# Mutating a nanobody against a DUF7041 domain

The target was a DUF7041 domain-containing protein from Entelegynae.

Target sequence: MEEVSEVKIPAFTPSDPSMWFTMLESTFEIAVPKPITTFRTKYNHCFVSLPSETAMSVRDIIISPEKTDPYAQLKSEIISRCGENKTQELLVGEQHLDR

Starting nanobody, numbered sequentially along the chain: QVQLQESGGGLEQAGDSLRLSCAASGLTSSYYGTGWFRQAPGKEREFVAYIISVFDFTYYTNSVKGRFTISRDNAKNTVYLQMNSLKPEDTAVYYCARSDFLTVLTDPETYDYWGQGTQVTVSS

Predicted structure:
Amino acid sequence: MEEVSEVKIPAFTPSDPSMWFTMLESTFEIAVPKPITTFRTKYNHCFVSLPSETAMSVRDIIISPEKTDPYAQLKSEIISRCGENKTQELLVGEQHLDR
Amino acid sequence: QVQLQESGGGLEQAGDSLRLSCAASGLTSSYYGTGWFRQAPGKEREFVAYIISVFDFTYYTNSVKGRFTISRDNAKNTVYLQMNSLKPEDTAVYYCARSDFLTVLTDPETYDYWGQGTQVTVSS
């Protein structure tokens, strides 16, 4: 059984999913007792961290993943699909919270 | 160790319904996928349906869409396959399998744990 690494993943940020993935991948690199490196484990951590709306927006990828690197595929599609719509919604929400 | 046990198989007539259960025991992750496969005599084990423990994502092979429904009860650690409008072509040993990978897996070799199987026989 592979040793379980400690992971403290920040909450998903639809307003900047690229930055969230940068933070996620940094978390994998510093995981204790050893870095998380397999794309299966990276994919799982990404998937369980998604809000329901985001997960539904990439349902087709989850159902029919590519075999070479399903994590890279999932990351790319989340950034593309979420950034177009969720960024706009969250920018409005951030203005509200500032008030 | 995770152990899977199918139940609910039997002899049915075409057009009837049957519900299969896949009960899991042992130490289990709360994050898993469960697949149903079937194997007719002389044929390879083929994918039937899949469900992921998070968000209840489901996927079906084309020949069972609209007739079969996969579901889960996490409190009982059990996955169900409701089989409606049975056809003689559905006759097979049905197996459940589990993986810790949270994507749809149609290749039997990617699954970590397998049940013993339950026979479903559909007569015309």

All structures and binding effects described here were computed, not measured.

1. The first variant changed nanobody tyrosine 31 (CDR1) to aspartate, isoleucine 52 (CDR2) to proline and valine 104 (CDR3) to arginine. The predicted effect on binding was strongly unfavorable. The original residues had packed against target Val48, Phe47 and Ile63, respectively, so two charges and a backbone constraint may have disrupted these nonpolar contacts. No reliable pose emerged, and the starting design remained the template.

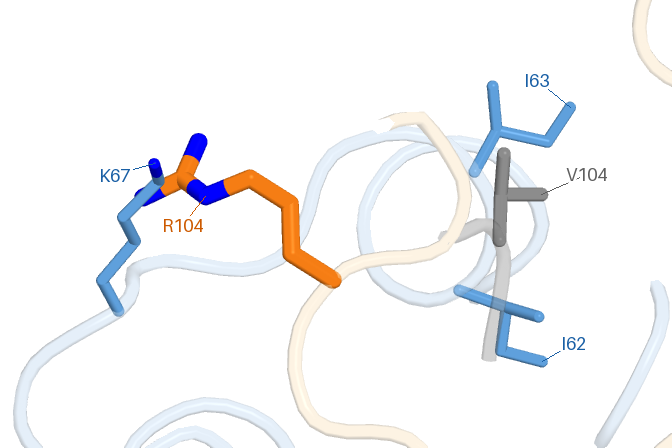
Valine 104 to arginine, overlaid on the template's pose near target Ile62, Ile63 and Lys67 (old side chain gray, new orange, target blue). These views use one predicted model apiece and draw its polar contacts as dashes; the discussion ignores those that don't recur across predictions.

2. Changing phenylalanine 55 (CDR2) to leucine and serine 99 (CDR3) to asparagine probably lowered affinity, according to the model. The ring had rested against target Phe47, Ser52 and Ala55, while the serine only grazed target Arg40. An uncertain pose left the cause unresolved, and the template was kept.

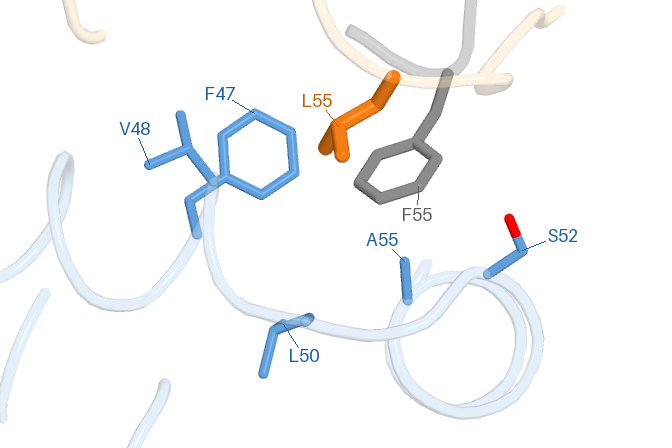
Phenylalanine 55 to leucine, near target Phe47, Ser52 and Ala55.

3. In CDR2, phenylalanine 57 to lysine was paired with tyrosine 59 to phenylalanine. The prediction was, in short, much worse. The first ring had packed on target Arg59 and Ile62, the second on Ile63. Lysine might have been repelled by that arginine, though no dependable pose supported this, and the template stood.

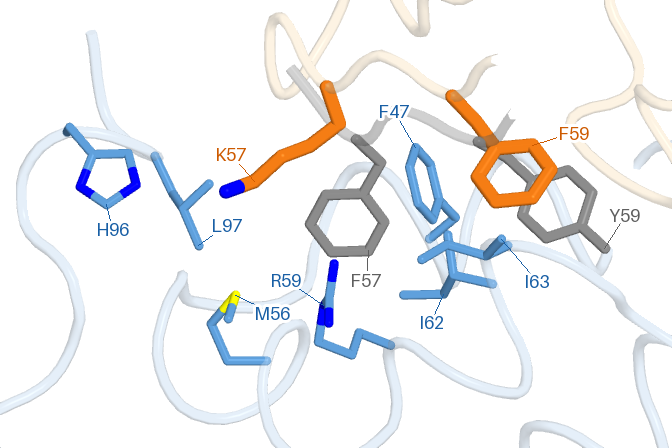
Phenylalanine 57 to lysine and tyrosine 59 to phenylalanine, near target Arg59, Ile62 and Ile63.

4. After phenylalanine 55 to methionine and phenylalanine 101 (CDR3) to arginine, predicted binding was about the same. Methionine retained only the contact with target Phe47. Phe101 had packed on target Arg40, Tyr43 and Pro70, whereas arginine met only the like-charged Arg40. Nanobody Leu102 also lost its backbone hydrogen bonds. These losses did not explain the neutral result, which left the template unchanged.

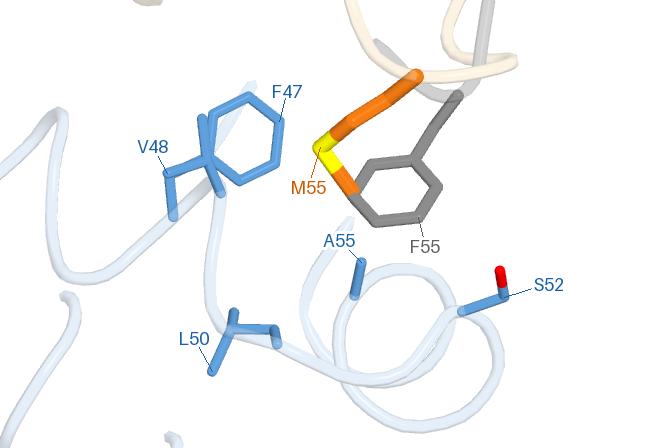
Phenylalanine 55 to methionine, near target Phe47 and Val48.

5. For isoleucine 52 to proline with valine 54 to isoleucine, both in CDR2, the computed binding outlook was negative. Ile52 had packed on target Phe47, and Val54 had brushed Phe47 and Val48. As in variant 1, proline may have distorted the loop, but the pose was too uncertain to tell. Neither mutation was retained.

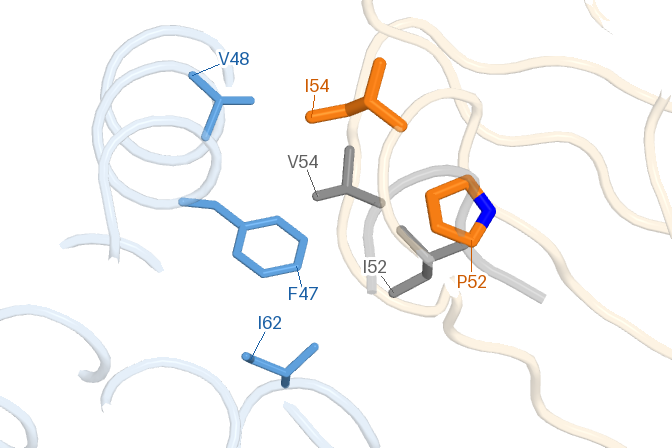
Valine 54 to isoleucine and isoleucine 52 to proline, near target Phe47 and Val48.

6. Tyrosine 31 to phenylalanine and phenylalanine 55 to lysine had a favorable predicted effect on binding. Phe31 kept the contact with target Val48 and added His45. Lys55 lay along target Phe47 and Val48 and hydrogen-bonded to the backbone of Val48 and Leu50. Lysine plausibly suited this helix end because it offers both a hydrocarbon stem and a donor for backbone carbonyls. The pair, whose contributions were not separated, entered the template.

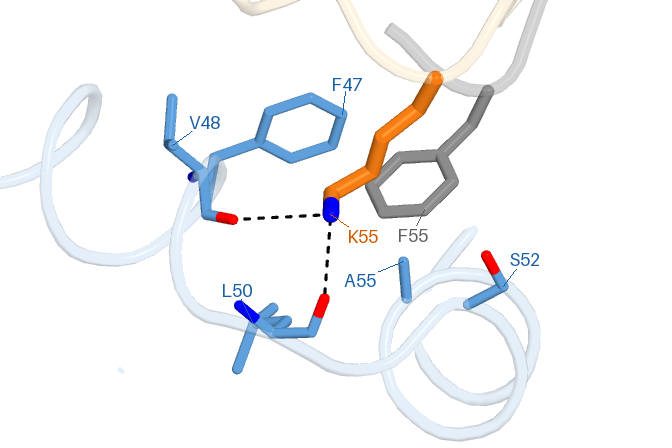
Phenylalanine 55 to lysine, near target Phe47, Val48 and Leu50.

7. According to the model, phenylalanine 101 to aspartate with leucine 102 to phenylalanine probably lowered affinity sharply. Phe101 had covered target Arg40, Tyr43 and Pro70, while Leu102 had packed on Asn44 and Phe47. No credible pose remained. Aspartate may have been too short and polar for its site, or the new ring too bulky. The template was kept.

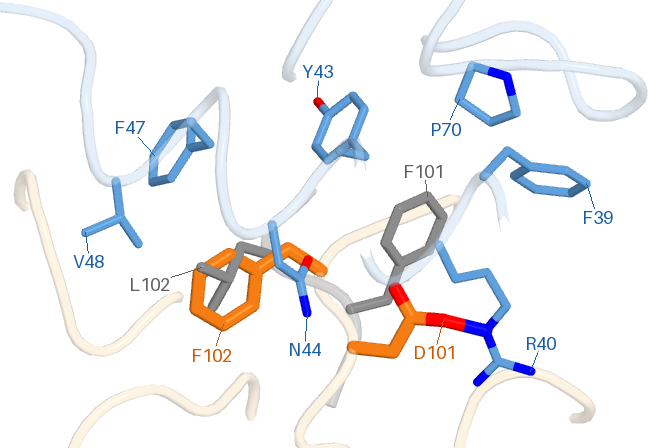
Leucine 102 to phenylalanine and phenylalanine 101 to aspartate, near target Arg40, Tyr43, Asn44 and Phe47.

8. This variant combined tyrosine 50 (CDR2) to leucine with valine 104 to proline and leucine 105 to glycine (both CDR3). The prediction was, in short, much better. Val104 had packed on target Ile63 and formed a backbone hydrogen bond with Ile62. Gly105 took over that bond, although the leucine it replaced had made no steady contact. Pro104 and Leu50 touched the target only lightly, and nanobody Thr103 gained packing on target Phe47. Rigid proline beside flexible glycine may have reshaped the loop to fit. All three mutations joined the template.

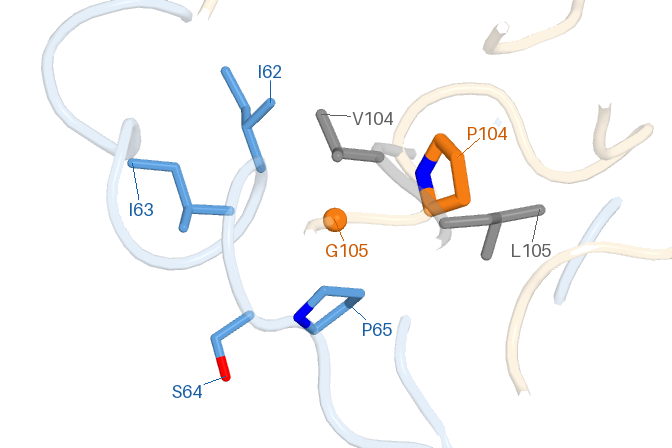
Valine 104 to proline and leucine 105 to glycine, near target Ile62, Ile63 and Pro65.

9. After leucine 102 to serine and threonine 103 to lysine in CDR3, predicted binding was far weaker. Leu102 had packed on target Phe47. Thr103 had hydrogen-bonded to target Tyr43 and nestled against Tyr43, Phe47 and Ile62. Serine probably offered too little nonpolar surface, or lysine too much length, though no pose could be trusted. The template stood.

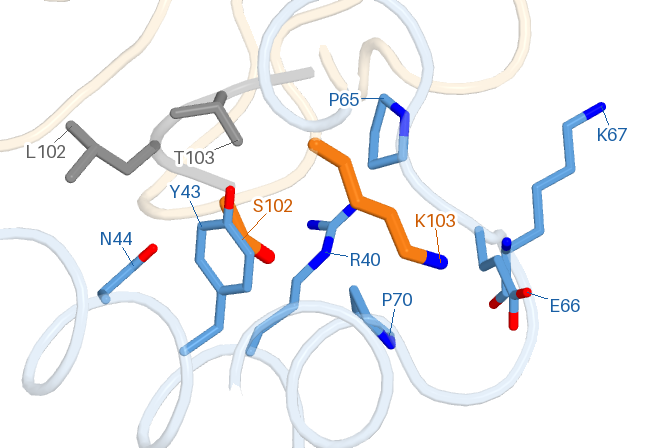
Threonine 103 to lysine and leucine 102 to serine, overlaid on the template's pose near target Tyr43 and Asn44.

10. For phenylalanine 31 to arginine with leucine 102 to phenylalanine, the computed binding outlook was negative. Phe31 had packed on target Asn44 and Val48, but arginine merely skimmed Val48. Phe102 kept its backbone bond to target Asn44 while trading Phe47 packing for Asn44 and Val48. The nanobody's Gly105 bond also disappeared, suggesting a poorer fit. Both mutations were dropped.

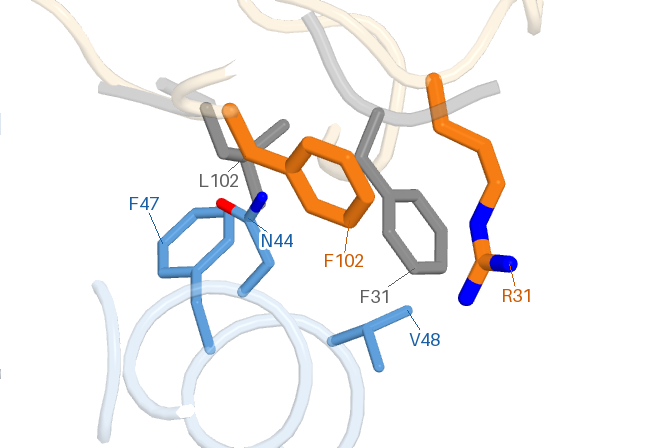
Leucine 102 to phenylalanine and phenylalanine 31 to arginine, near target Asn44, Phe47 and Val48.

11. Phenylalanine 31 to valine and threonine 106 (CDR3) to methionine had essentially no predicted effect on binding. Valine still touched target Asn44 but no longer reached Val48. Methionine preserved threonine's bond to target Ile63, which ran from backbone to backbone and presumably depended little on the side chain. The template was unchanged.

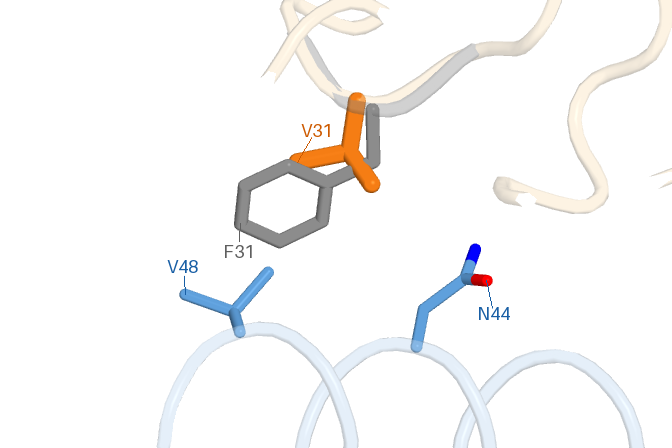
Phenylalanine 31 to valine, near target Asn44 and Val48.

12. According to the model, phenylalanine 31 to isoleucine with tyrosine 59 to aspartate probably lowered affinity greatly. Like the tolerated valine, isoleucine touched only target Asn44, so suspicion fell on the aspartate. It replaced ring packing on target Arg59 with a salt bridge and still touched Ile63. However, nanobody Lys55 lost its hold on target Val48, and Gly105 its bond to Ile62. The charge pair apparently could not compensate, and the template stood.

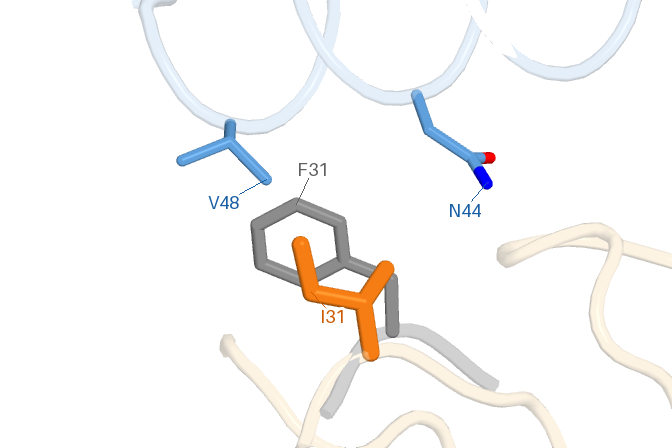
Phenylalanine 31 to isoleucine, near target Asn44 and Val48.

13. In CDR3, aspartate 100 to alanine accompanied proline 104 to arginine and glycine 105 to histidine. The prediction was, in short, much worse, with no reliable pose. The backbones of Asp100 and Gly105 had bonded to target Asn44 and Ile62, respectively. Replacing the proline and glycine may have undone the loop shape supporting those bonds. None of the mutations was retained.

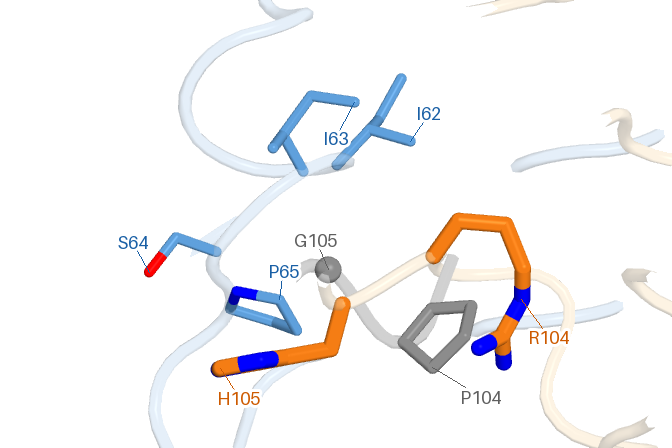
Glycine 105 to histidine and proline 104 to arginine, near target Ile62, Ile63 and Pro65.

14. After valine 54 to arginine and phenylalanine 101 to leucine, predicted binding was stronger. Arginine kept valine's contact with target Val48 but not Phe47. Leucine reproduced the ring's packing on target Arg40, Tyr43, Pro65 and Pro70, so this site evidently did not need aromaticity. Nanobody Phe31 regained target His45, while Phe57 lost Arg59. The contacts did not clearly explain the gain, and both mutations entered the template.

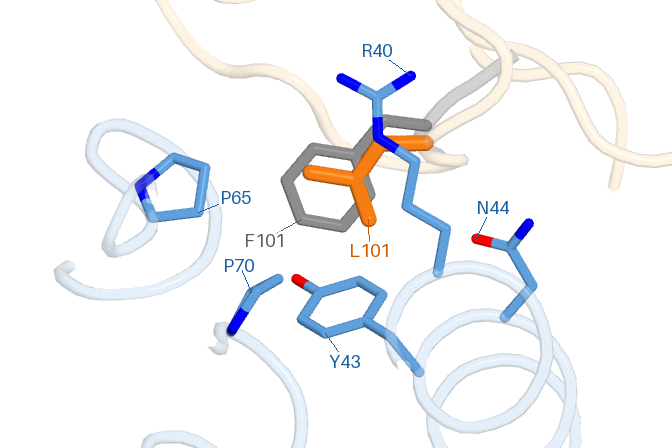
Phenylalanine 101 to leucine, near target Arg40, Tyr43, Pro65 and Pro70.

15. For lysine 55 to arginine with leucine 101 to proline, the computed binding outlook was strongly negative, and the pose was uncertain. Arginine kept the charge but may have fitted the backbone of target Val48 and Leu50 less well than lysine. Proline could have bent CDR3 and forfeited leucine's packing around target Tyr43. The template was kept.

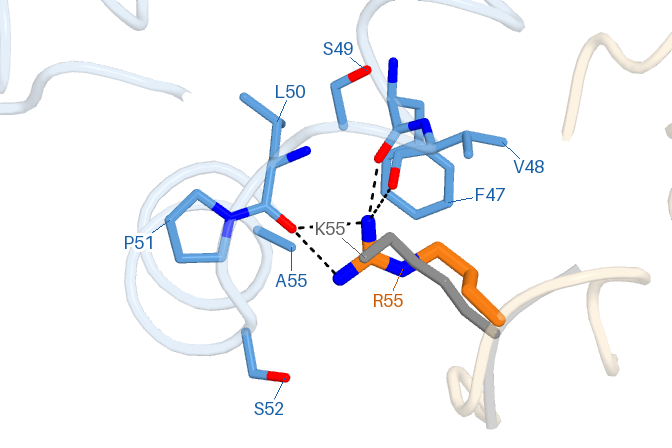
Lysine 55 to arginine, near target Phe47, Val48 and Leu50.

16. Phenylalanine 31 to serine and proline 104 to arginine had a strongly unfavorable predicted effect on binding. Serine removed a ring that had spanned target Asn44, His45 and Val48, and arginine replaced a light contact with target Ile62 and Pro65. Every variant carrying Arg104 lacked a dependable pose, although each had other mutations too. The template stood.

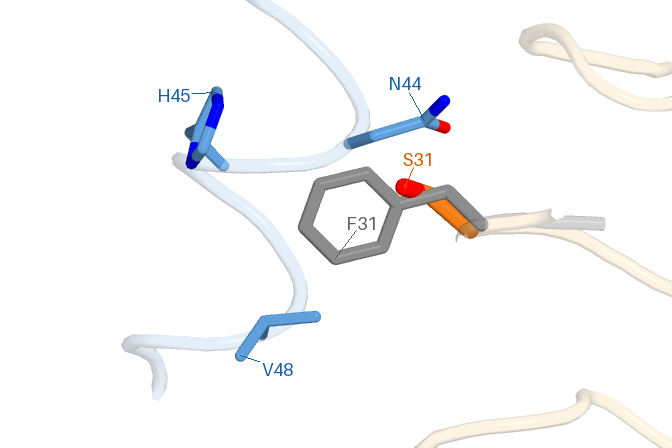
Phenylalanine 31 to serine, overlaid on the template's pose near target Asn44, His45 and Val48.

17. According to the model, phenylalanine 57 to isoleucine with leucine 101 to valine probably lowered affinity sharply. Phe57 had packed on target Ile62, and Leu101 on Arg40, Tyr43, Pro65 and Pro70. Both replacements were nonpolar but smaller and beta-branched, and may have lacked the necessary reach. No credible pose emerged, and neither was retained.

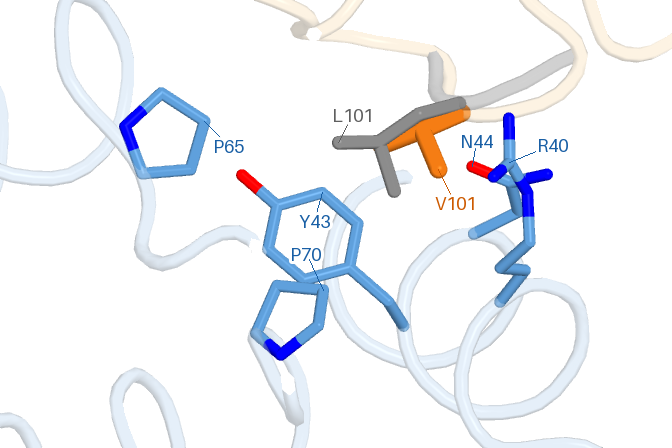
Leucine 101 to valine, near target Arg40, Tyr43, Pro65 and Pro70.

The best design was variant 14, which carried the mutations of variants 6 and 8 as well as its own. It had a confidently modelled interface and was predicted to bind far better than the starting nanobody.

Final sequence: QVQLQESGGGLEQAGDSLRLSCAASGLTSSFYGTGWFRQAPGKEREFVALIISRKDFTYYTNSVKGRFTISRDNAKNTVYLQMNSLKPEDTAVYYCARSDLLTPGTDPETYDYWGQGTQVTVSS

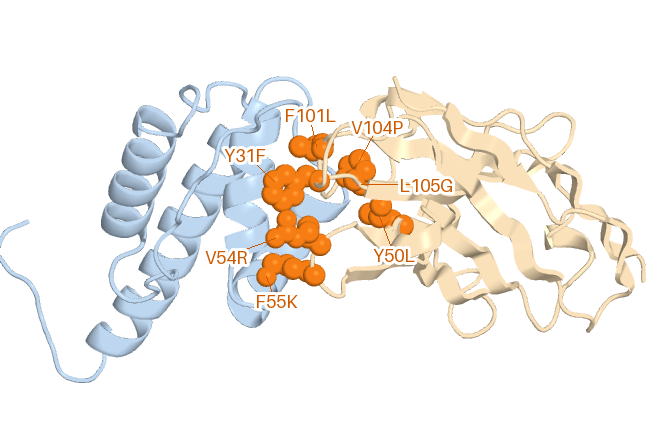
The final complex, with the target pale blue, the nanobody pale orange and side chains that differ from the start as orange spheres.

The predictions favored nonpolar coverage of the target helix from Arg40 to Val48: leucine at nanobody positions 101 and 102, a compact threonine at 103 bonding to target Tyr43, and phenylalanine at 31, where valine was also tolerated. In CDR2 they favored lysine at 55, reaching the backbone of target Val48 and Leu50, and aromatic residues at 57 and 59 against target Ile62 and Ile63. In CDR3 they favored proline and glycine at 104 and 105, with backbone bonds from positions 100 and 102 to target Asn44 and from 106 to Ile63. Nanobody Asp107 and Glu109 formed salt bridges with target Lys67, and Asp112 with Arg40, though these three were never varied.

The predictions argued against proline at nanobody position 52, arginine at 104, phenylalanine or serine at 102, short side chains at 101, and charges in place of the rings at 57 and 59. Because mutations were always made in groups, these preferences remained inferences.